# Changing a nanobody against an SDR family NAD(P)-dependent oxidoreductase

Target oxidoreductase: MTQHTLTTLPRDERLTGRTAIVTGSTSGLGEATAHVLAASGAHVVVHGRDTSRAQRVAEQISANGGHSSVVTGDLASSPDAARAFASRATDVLGGHVDILVNNAGIFPVGPTDALPDDDVAALLATNIRMPHDLVGALAPAMAARGSGVVVNITSWMAHVGTPGVGLYPATKAALEHLTRAWAAEFGPRGSGSTPSRPVPR

Starting nanobody, numbered sequentially along its chain: EVQLVESGGGLVQPGGSLRLSCAASGYTDDLFLTGWYRQAPGKGREFVAAIFIFNITEYADSVKGRFTISRDNSKNTVYLQMNSLRAEDTAVYYCAALLDLLSDKFYWGQGTQVTVSS

The predicted pose of the binder on its target:
Amino acid sequence: MTQHTLTTLPRDERLTGRTAIVTGSTSGLGEATAHVLAASGAHVVVHGRDTSRAQRVAEQISANGGHSSVVTGDLASSPDAARAFASRATDVLGGHVDILVNNAGIFPVGPTDALPDDDVAALLATNIRMPHDLVGALAPAMAARGSGVVVNITSWMAHVGTPGVGLYPATKAALEHLTRAWAAEFGPRGSGSTPSRPVPR
Amino acid sequence: EVQLVESGGGLVQPGGSLRLSCAASGYTDDLFLTGWYRQAPGKGREFVAAIFIFNITEYADSVKGRFTISRDNSKNTVYLQMNSLRAEDTAVYYCAALLDLLSDKFYWGQGTQVTVSS
């Protein structure tokens, strides 16, 4: 097994020539994911709402010999914002997207009778609609090429959340179901080639 | 199979400090993610802190500035240094890990009790 730290990563070029988008990649899991994909040879779009944080990640990727581009935006603000982002990201990646990582998400929790309306709207928009909009914008072309991967980050949150009542856990269950549905919708159309393989729970 | 063993819990007075350890075995590469979660009596399990590959770190807002997560690669051990402890930090603390990005398996330790009381 090879070591995957920044200072000791082997030259892993299994993704040379591949392109990737990682939403919410200016911190945490998304940032780590962008680094891993770039270290494997992919051209990665680093995404966030904060330009200076995204540029910092891109600079670190470049310092390690990787390749990235920054595309910022508030993707949850509207379906048009998500589609515009997908178009801009595709353009900077040279016209195709091989890997979409839906990582951006938010975590307000609360009892049903006290979760603020703005948090409800933001949860639905960020954790469900935005991944749906990006998949709709990008997955058809992946299926047409017979290759591509959509990774939906759900396992981190689904395993560590409180069992029980609440809209936040429900949005993660919805994304887990959509992940399976998208595998069926886009996977069979790409049979005989590298299919999209979502990350289950 | 990855196994995680927590240690370092105990009884401490408010304002005190503890250091939790999470030793990983059954895996020889760096883990993609190791994190700490906690569960207080009558409450759900909540995120505390995580360290990813490349020493990228994340903290819950409630612990920022008081807790520090770190890694000793030579021992396959992740530490949570907890300073300025408060009564509301009382909980069972669980270590959790993810081997790699595409894994569907999240590993949990058995937990270590932290009690902050005067």

All structures and binding effects here come from computation rather than measurement.

## D29K + L33V + F52I

Q: Binder Asp29 grazes target Gln3, Leu33 meets target Trp156, and Phe52 covers target Gly28, Leu29 and Ala32. How does this mutant fare?

A: The modelled interface deteriorates, so the starting nanobody remains the working design. No reliable pose emerges; losing the broad aromatic ring may contribute.

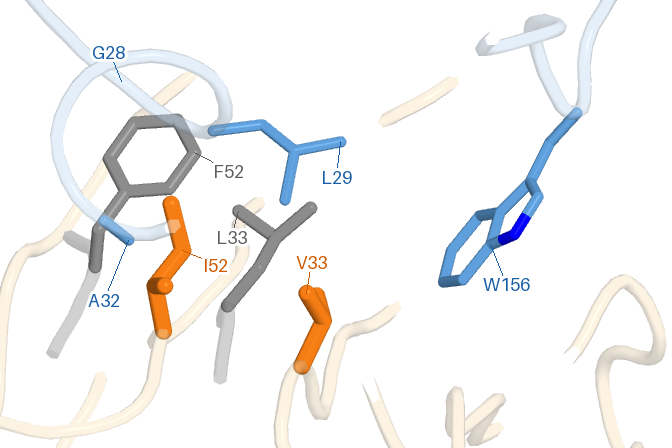
F52I and L33V, old side chains gray and new orange, with target Gly28, Leu29, Ala32 and Trp156 in blue. Throughout, dashed lines are the polar contacts of just the one model drawn; the text follows the consensus of the predictions, so the two can differ.

## D29N + I56V + L98N

Q: Binder Asp29 brushes target Gln3, Ile56 lies against target Gly28, Glu31, Ala32 and His35, and Leu98 lacks a steady partner. What follows these changes?

A: They are computed to be unfavorable and are dropped. The binder's placement is uncertain, so contacts offer no explanation.

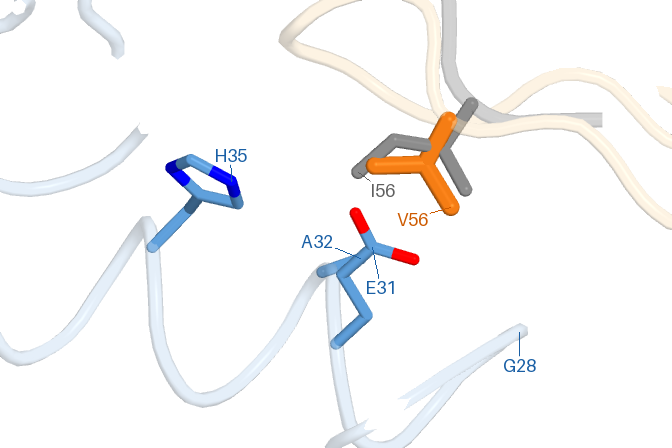
I56V beside target Gly28, Glu31, Ala32 and His35.

## F32I + I53P

Q: Binder Phe32 contacts target Leu29, Ala32 and Val36, while Ile53 meets target Val36. What if both shrink?

A: Binding is predicted to improve, making this the working design. Ile32 only grazes target Leu29, and Pro53 target Ala32. The benefit may come from a shifted pose, where binder Arg45 forms a backbone hydrogen bond with target Gly161 and binder Trp108 meets target His159.

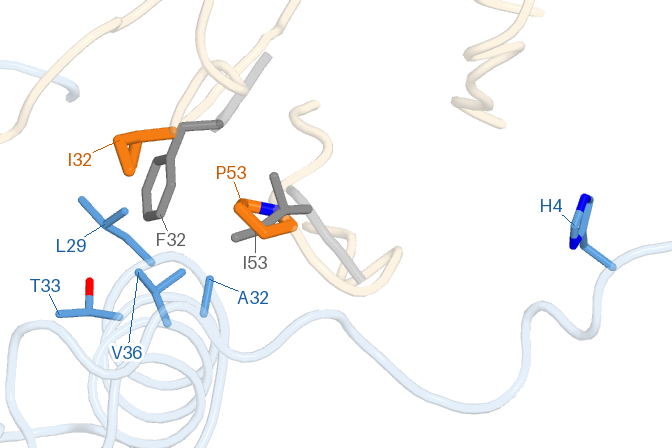
F32I and I53P near target Leu29, Ala32 and Val36.

## L33G + I56V + F106L

Q: Binder Leu33 touches target Trp156, Ile56 target Gly28, Glu31 and Ala32, and Phe106 target Trp156 and His159. What does trimming all three do?

A: The modelled interface improves greatly, and all three carry forward. Gly33 has no steady partner, Val56 retains target Gly28 and Glu31, and Leu106 meets target Ser155 and Trp156. Binder Tyr37, Arg45 and Phe47 now hydrogen-bond to the backbone of target Met157, Val160 and Ala158, respectively, replacing bonds to Trp156 and Gly161. Less bulk may let the framework settle along this loop.

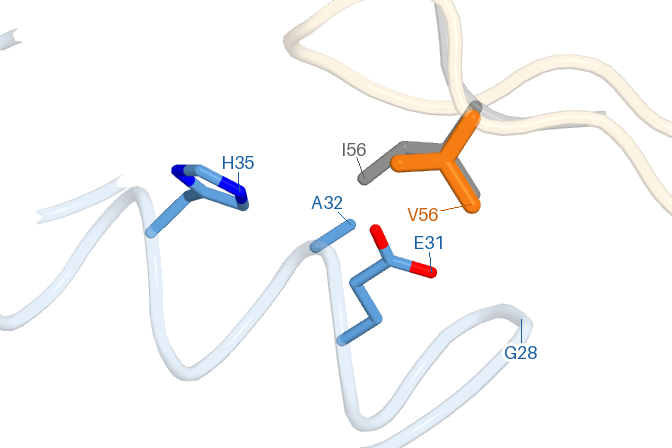
I56V with target Gly28, Glu31, Ala32 and His35.

## G33F + G35M

Q: Binder Gly33 has no consistent contact, and Gly35 skims target Trp156. What happens when both gain side chains?

A: The pair is predicted to impair binding severely and is discarded. No dependable pose forms, possibly because of crowding near target Trp156.

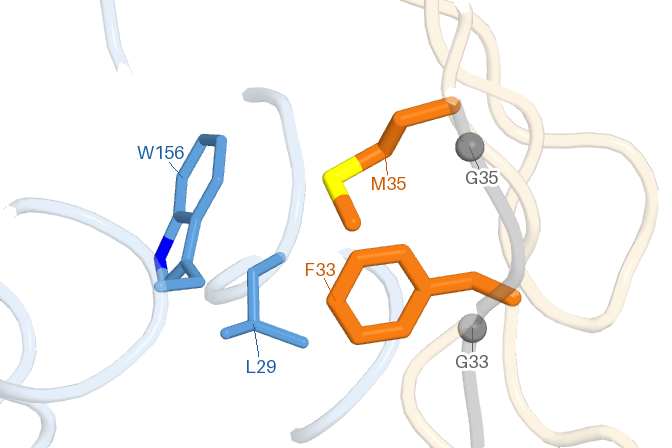
G33F and G35M near target Leu29 and Trp156.

## F54T + V56N

Q: Binder Phe54 rests on target Thr7, His35 and Val36, and Val56 on target Gly28 and Glu31. How do polar replacements fare?

A: They are computed to be unfavorable, and the working design stands. Thr54 contacts target Leu9 and His35, while Asn56 hydrogen-bonds to target Glu31 and the Gly28 backbone. These bonds may not repay the lost nonpolar packing.

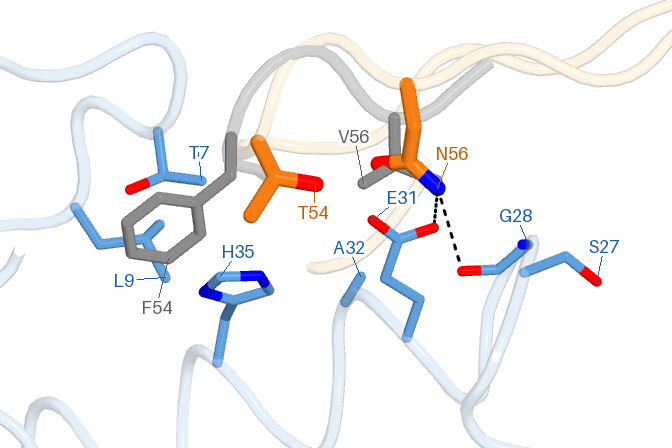
F54T and V56N with target Leu9, Gly28, Glu31 and His35.

## P53V + V56I

Q: Binder Pro53 sits against target Thr7 and Val36, and Val56 against target Gly28 and Glu31. What do these branched replacements do?

A: The modelled interface improves, and both are kept. Val53 lightly touches target Leu9, Ala32 and Val36. Ile56 regains target Ala32, so its extra carbon may fill space along the helix.

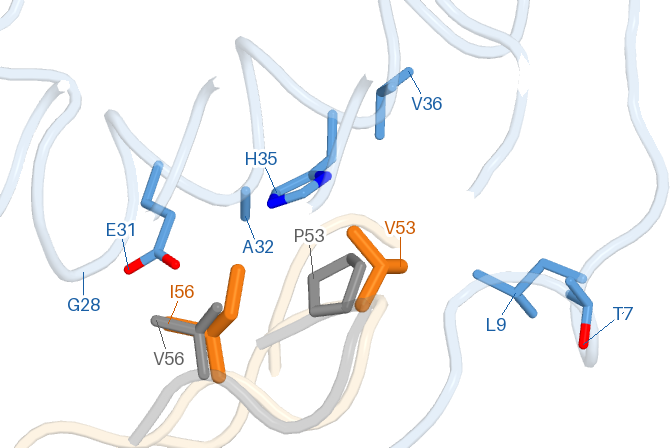
P53V and V56I near target Leu9, Glu31, Ala32 and Val36.

## G35P + F54L

Q: Binder Gly35 grazes target Trp156, and Phe54 contacts target Leu9, His35 and Val36. How does this mutant compare?

A: It is computed to be unfavorable and is set aside. Pro35 presses on target Trp156, and Leu54 on target Thr8 and His35. The shifted binder gains contacts but loses hydrogen bonds to target Ala158 and Thr154, perhaps a poor trade.

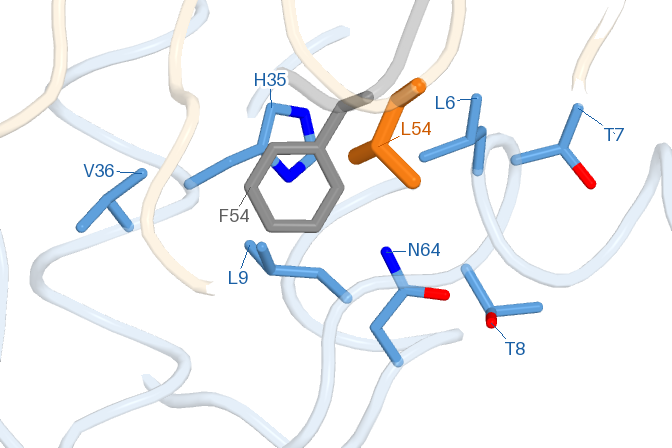
F54L beside target Thr8, Leu9, His35 and Val36.

## V53I + L106F

Q: Binder Val53 brushes target Leu9, Ala32 and Val36, while Leu106 meets target Ser155 and Trp156. What if both starting residues return?

A: The modelled interface deteriorates sharply, so neither stays. Ile53 contacts target Ala32 and Val36, and Phe106 only target Trp156. Added bulk may drive the accompanying shift, which separates binder Phe47 from target Ala158.

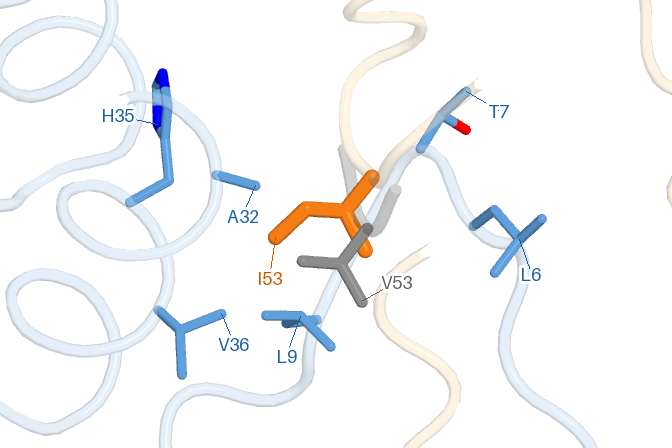
V53I near target Leu9, Ala32 and Val36.

## F52A + V53H + L106I

Q: Binder Phe52 spans target Gly28, Leu29, Ala32 and Trp156. Val53 skims target Leu9, Ala32 and Val36, and Leu106 contacts target Ser155 and Trp156. What does replacing them do?

A: The changes are computed to be strongly unfavorable and are dropped. The pose becomes uncertain, plausibly because alanine cannot bridge the target's helix and loop.

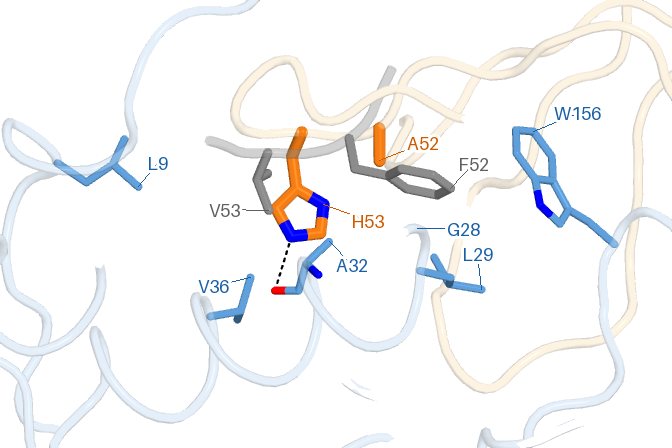
F52A and V53H with target Leu29, Ala32, Val36 and Trp156.

## N55F + L101K

Q: Binder Asn55 touches target His4, and Leu101 target Thr33. How do a ring and a positive charge fare here?

A: They are predicted to impair binding greatly, and neither is retained. No reliable placement emerges; burying lysine's charge could be costly.

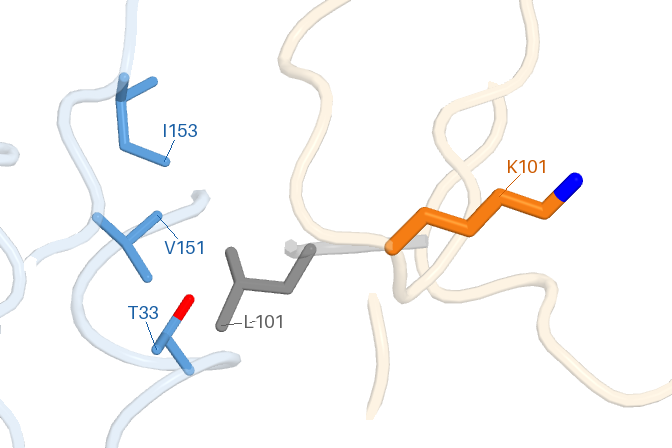
L101K laid onto the earlier design's pose, near target Thr33, Val151 and Ile153.

## L98R + S103D

Q: Binder Leu98 now contacts target Leu29 and Trp156, while Ser103 grazes target Arg201. What does adding charges do?

A: The modelled interface deteriorates markedly, leaving the working design unchanged. Arg98 keeps the same partners, Asp103 finds no steady one, and the shifted binder loses its bond to target Ala158. Arginine probably suits these nonpolar neighbors poorly.

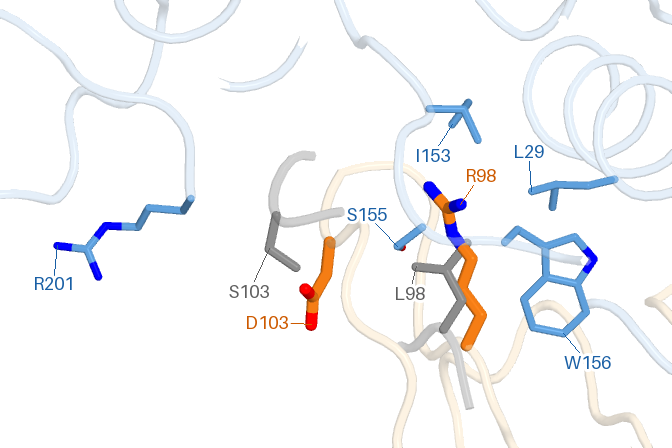
L98R and S103D with target Leu29, Trp156 and Arg201.

## F54S + S103R

Q: Binder Phe54 lies on target Leu9, His35 and Val36, and Ser103 brushes target Arg201. What is this mutant's effect?

A: It is computed to be unfavorable and is not kept. Ser54 merely skims target Leu6, Thr7, Leu9 and His35, Arg103 lacks steady contact, and the bond to target Ala158 disappears. Reduced packing may be responsible.

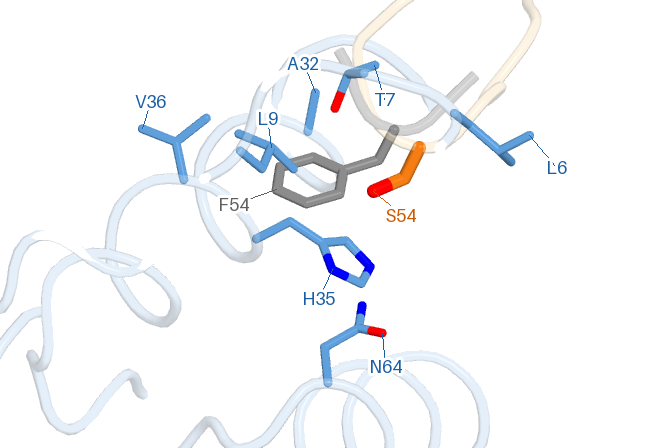
F54S near target Leu9, His35 and Val36.

## I32W + L101N

Q: Binder Ile32 lightly touches target Leu29 and Val36, and Leu101 meets target Thr33. What if one grows and the other turns polar?

A: The pair is predicted to impair binding severely and is discarded. Without a trustworthy pose, crowding and lost hydrophobic contact are only possible explanations.

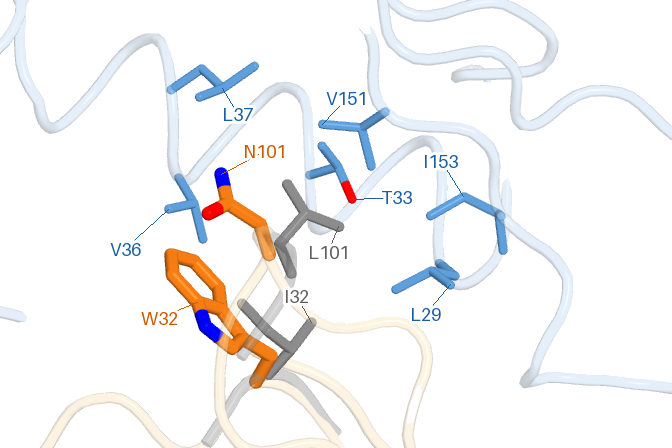
I32W and L101N laid onto the earlier design's pose, near target Leu29, Thr33 and Val36.

## G35F + S103G

Q: Binder Gly35 just reaches target Trp156, as Ser103 does target Arg201. What follows these changes?

A: The modelled interface deteriorates greatly, and both are dropped. Phe35 contacts target Trp156, while Gly103 has no steady partner. The ring may push the framework aside, since backbone bonds to target Ala158 and Val160 vanish.

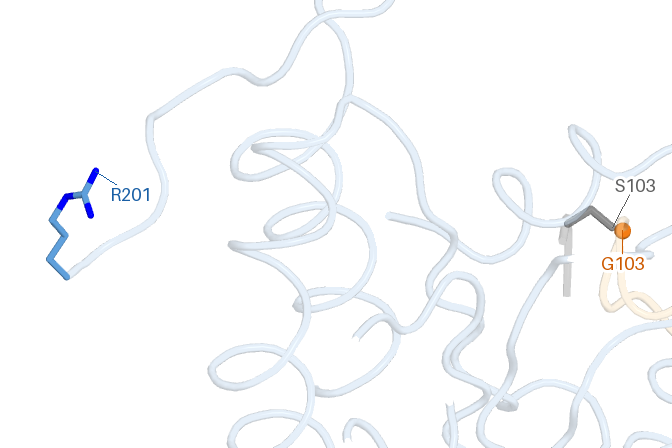
S103G with target Arg201.

## F54E + N55W

Q: Binder Phe54 contacts target Leu9, His35 and Val36, and Asn55 target His4. How does changing these neighbors turn out?

A: It is computed to be highly unfavorable, so the working design stands. Glu54 meets target Thr8, and Trp55 target His4 and Leu6. That probably cannot offset the lost helix packing and the lost bond to target Ala158.

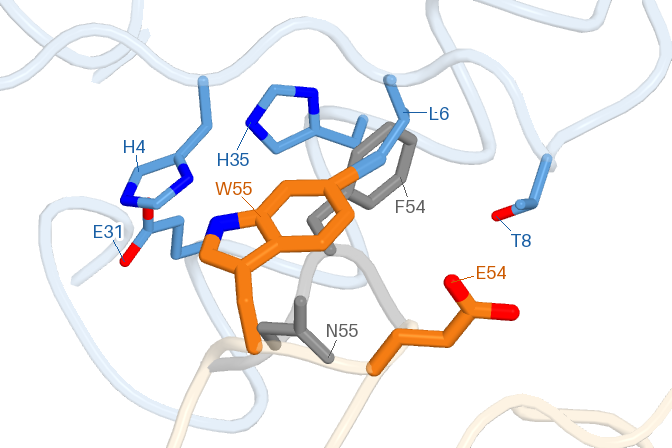
F54E and N55W near target His4, Leu6 and Thr8, with the old binder laid onto the new pose.

## D104E + L106F

Q: Binder Asp104 touches target Ile153 and hydrogen-bonds to target Thr154 and Ser155, while Leu106 meets target Ser155 and Trp156. What if both grow?

A: The modelled interface deteriorates sharply, and neither change stays. Glu104 only grazes target Asn152, Phe106 keeps target Trp156, and the shifted pose loses the bond to target Ala158. Glutamate may be too long for aspartate's bonding network, though L106F could also be responsible.

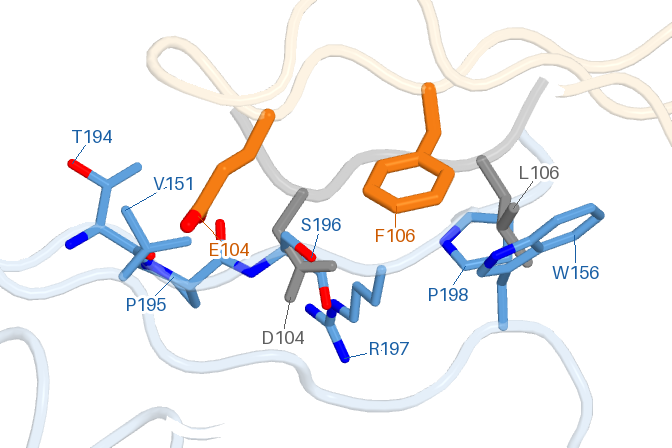
D104E and L106F with target Val151, Trp156 and Arg197.

## D30E + I32L

Q: Binder Asp30 has no steady partner, and Ile32 skims target Leu29 and Val36. What do these conservative changes do?

A: They are predicted to improve binding and are kept. Glu30 brushes target Thr7, and Leu32 rests against target Thr7 and Leu29. Leucine's shape may fit better, outweighing a lost hydrogen bond from binder Asp104's backbone to target Ser155.

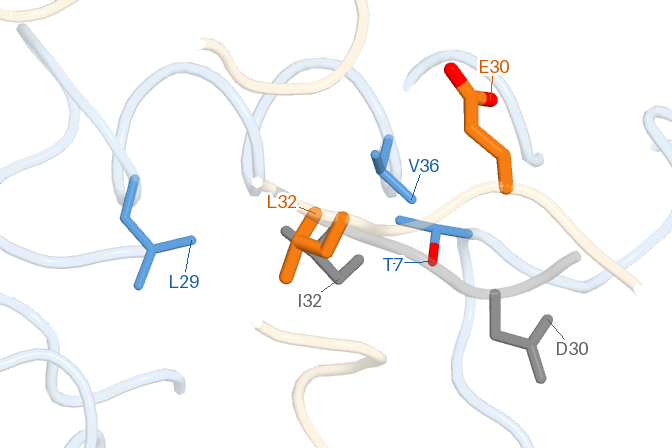
D30E and I32L near target Thr7, Leu29 and Val36.

## D30E + F32L + L33G + I53V + F106L

The best design overall carries these net changes, and its confidently modelled interface improves greatly on the start.

Final nanobody: EVQLVESGGGLVQPGGSLRLSCAASGYTDELLGTGWYRQAPGKGREFVAAIFVFNITEYADSVKGRFTISRDNSKNTVYLQMNSLRAEDTAVYYCAALLDLLSDKLYWGQGTQVTVSS

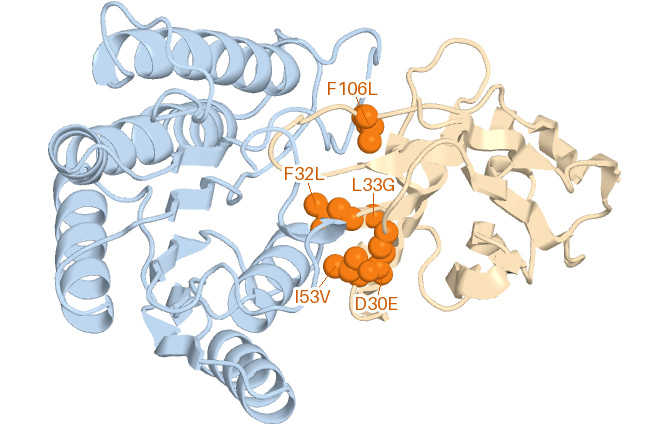
The final complex, target pale blue and binder pale orange, with side chains that differ from the start as orange spheres.

## What this target wants from a binder

Every mutant combines changes, so preferences at single positions are inferences. Along the target surface from Gly28 to Val36, the predictions favor nonpolar binder residues: aromatic Phe52 and Phe54, with aliphatic Leu32, Ile56, Leu98 and Leu101.

Around target Trp156, they favor limited bulk, with glycine at binder positions 33 and 35 and leucine at 106. This appears to let binder Tyr37, Arg45 and Phe47 hydrogen-bond to the loop's backbone, while the short binder Asp104 engages target Thr154 and Ser155.

The predictions argue against enlarging those glycines, restoring phenylalanine at 106, removing the rings at 52 or 54, and placing polar or charged side chains at 98 or 101.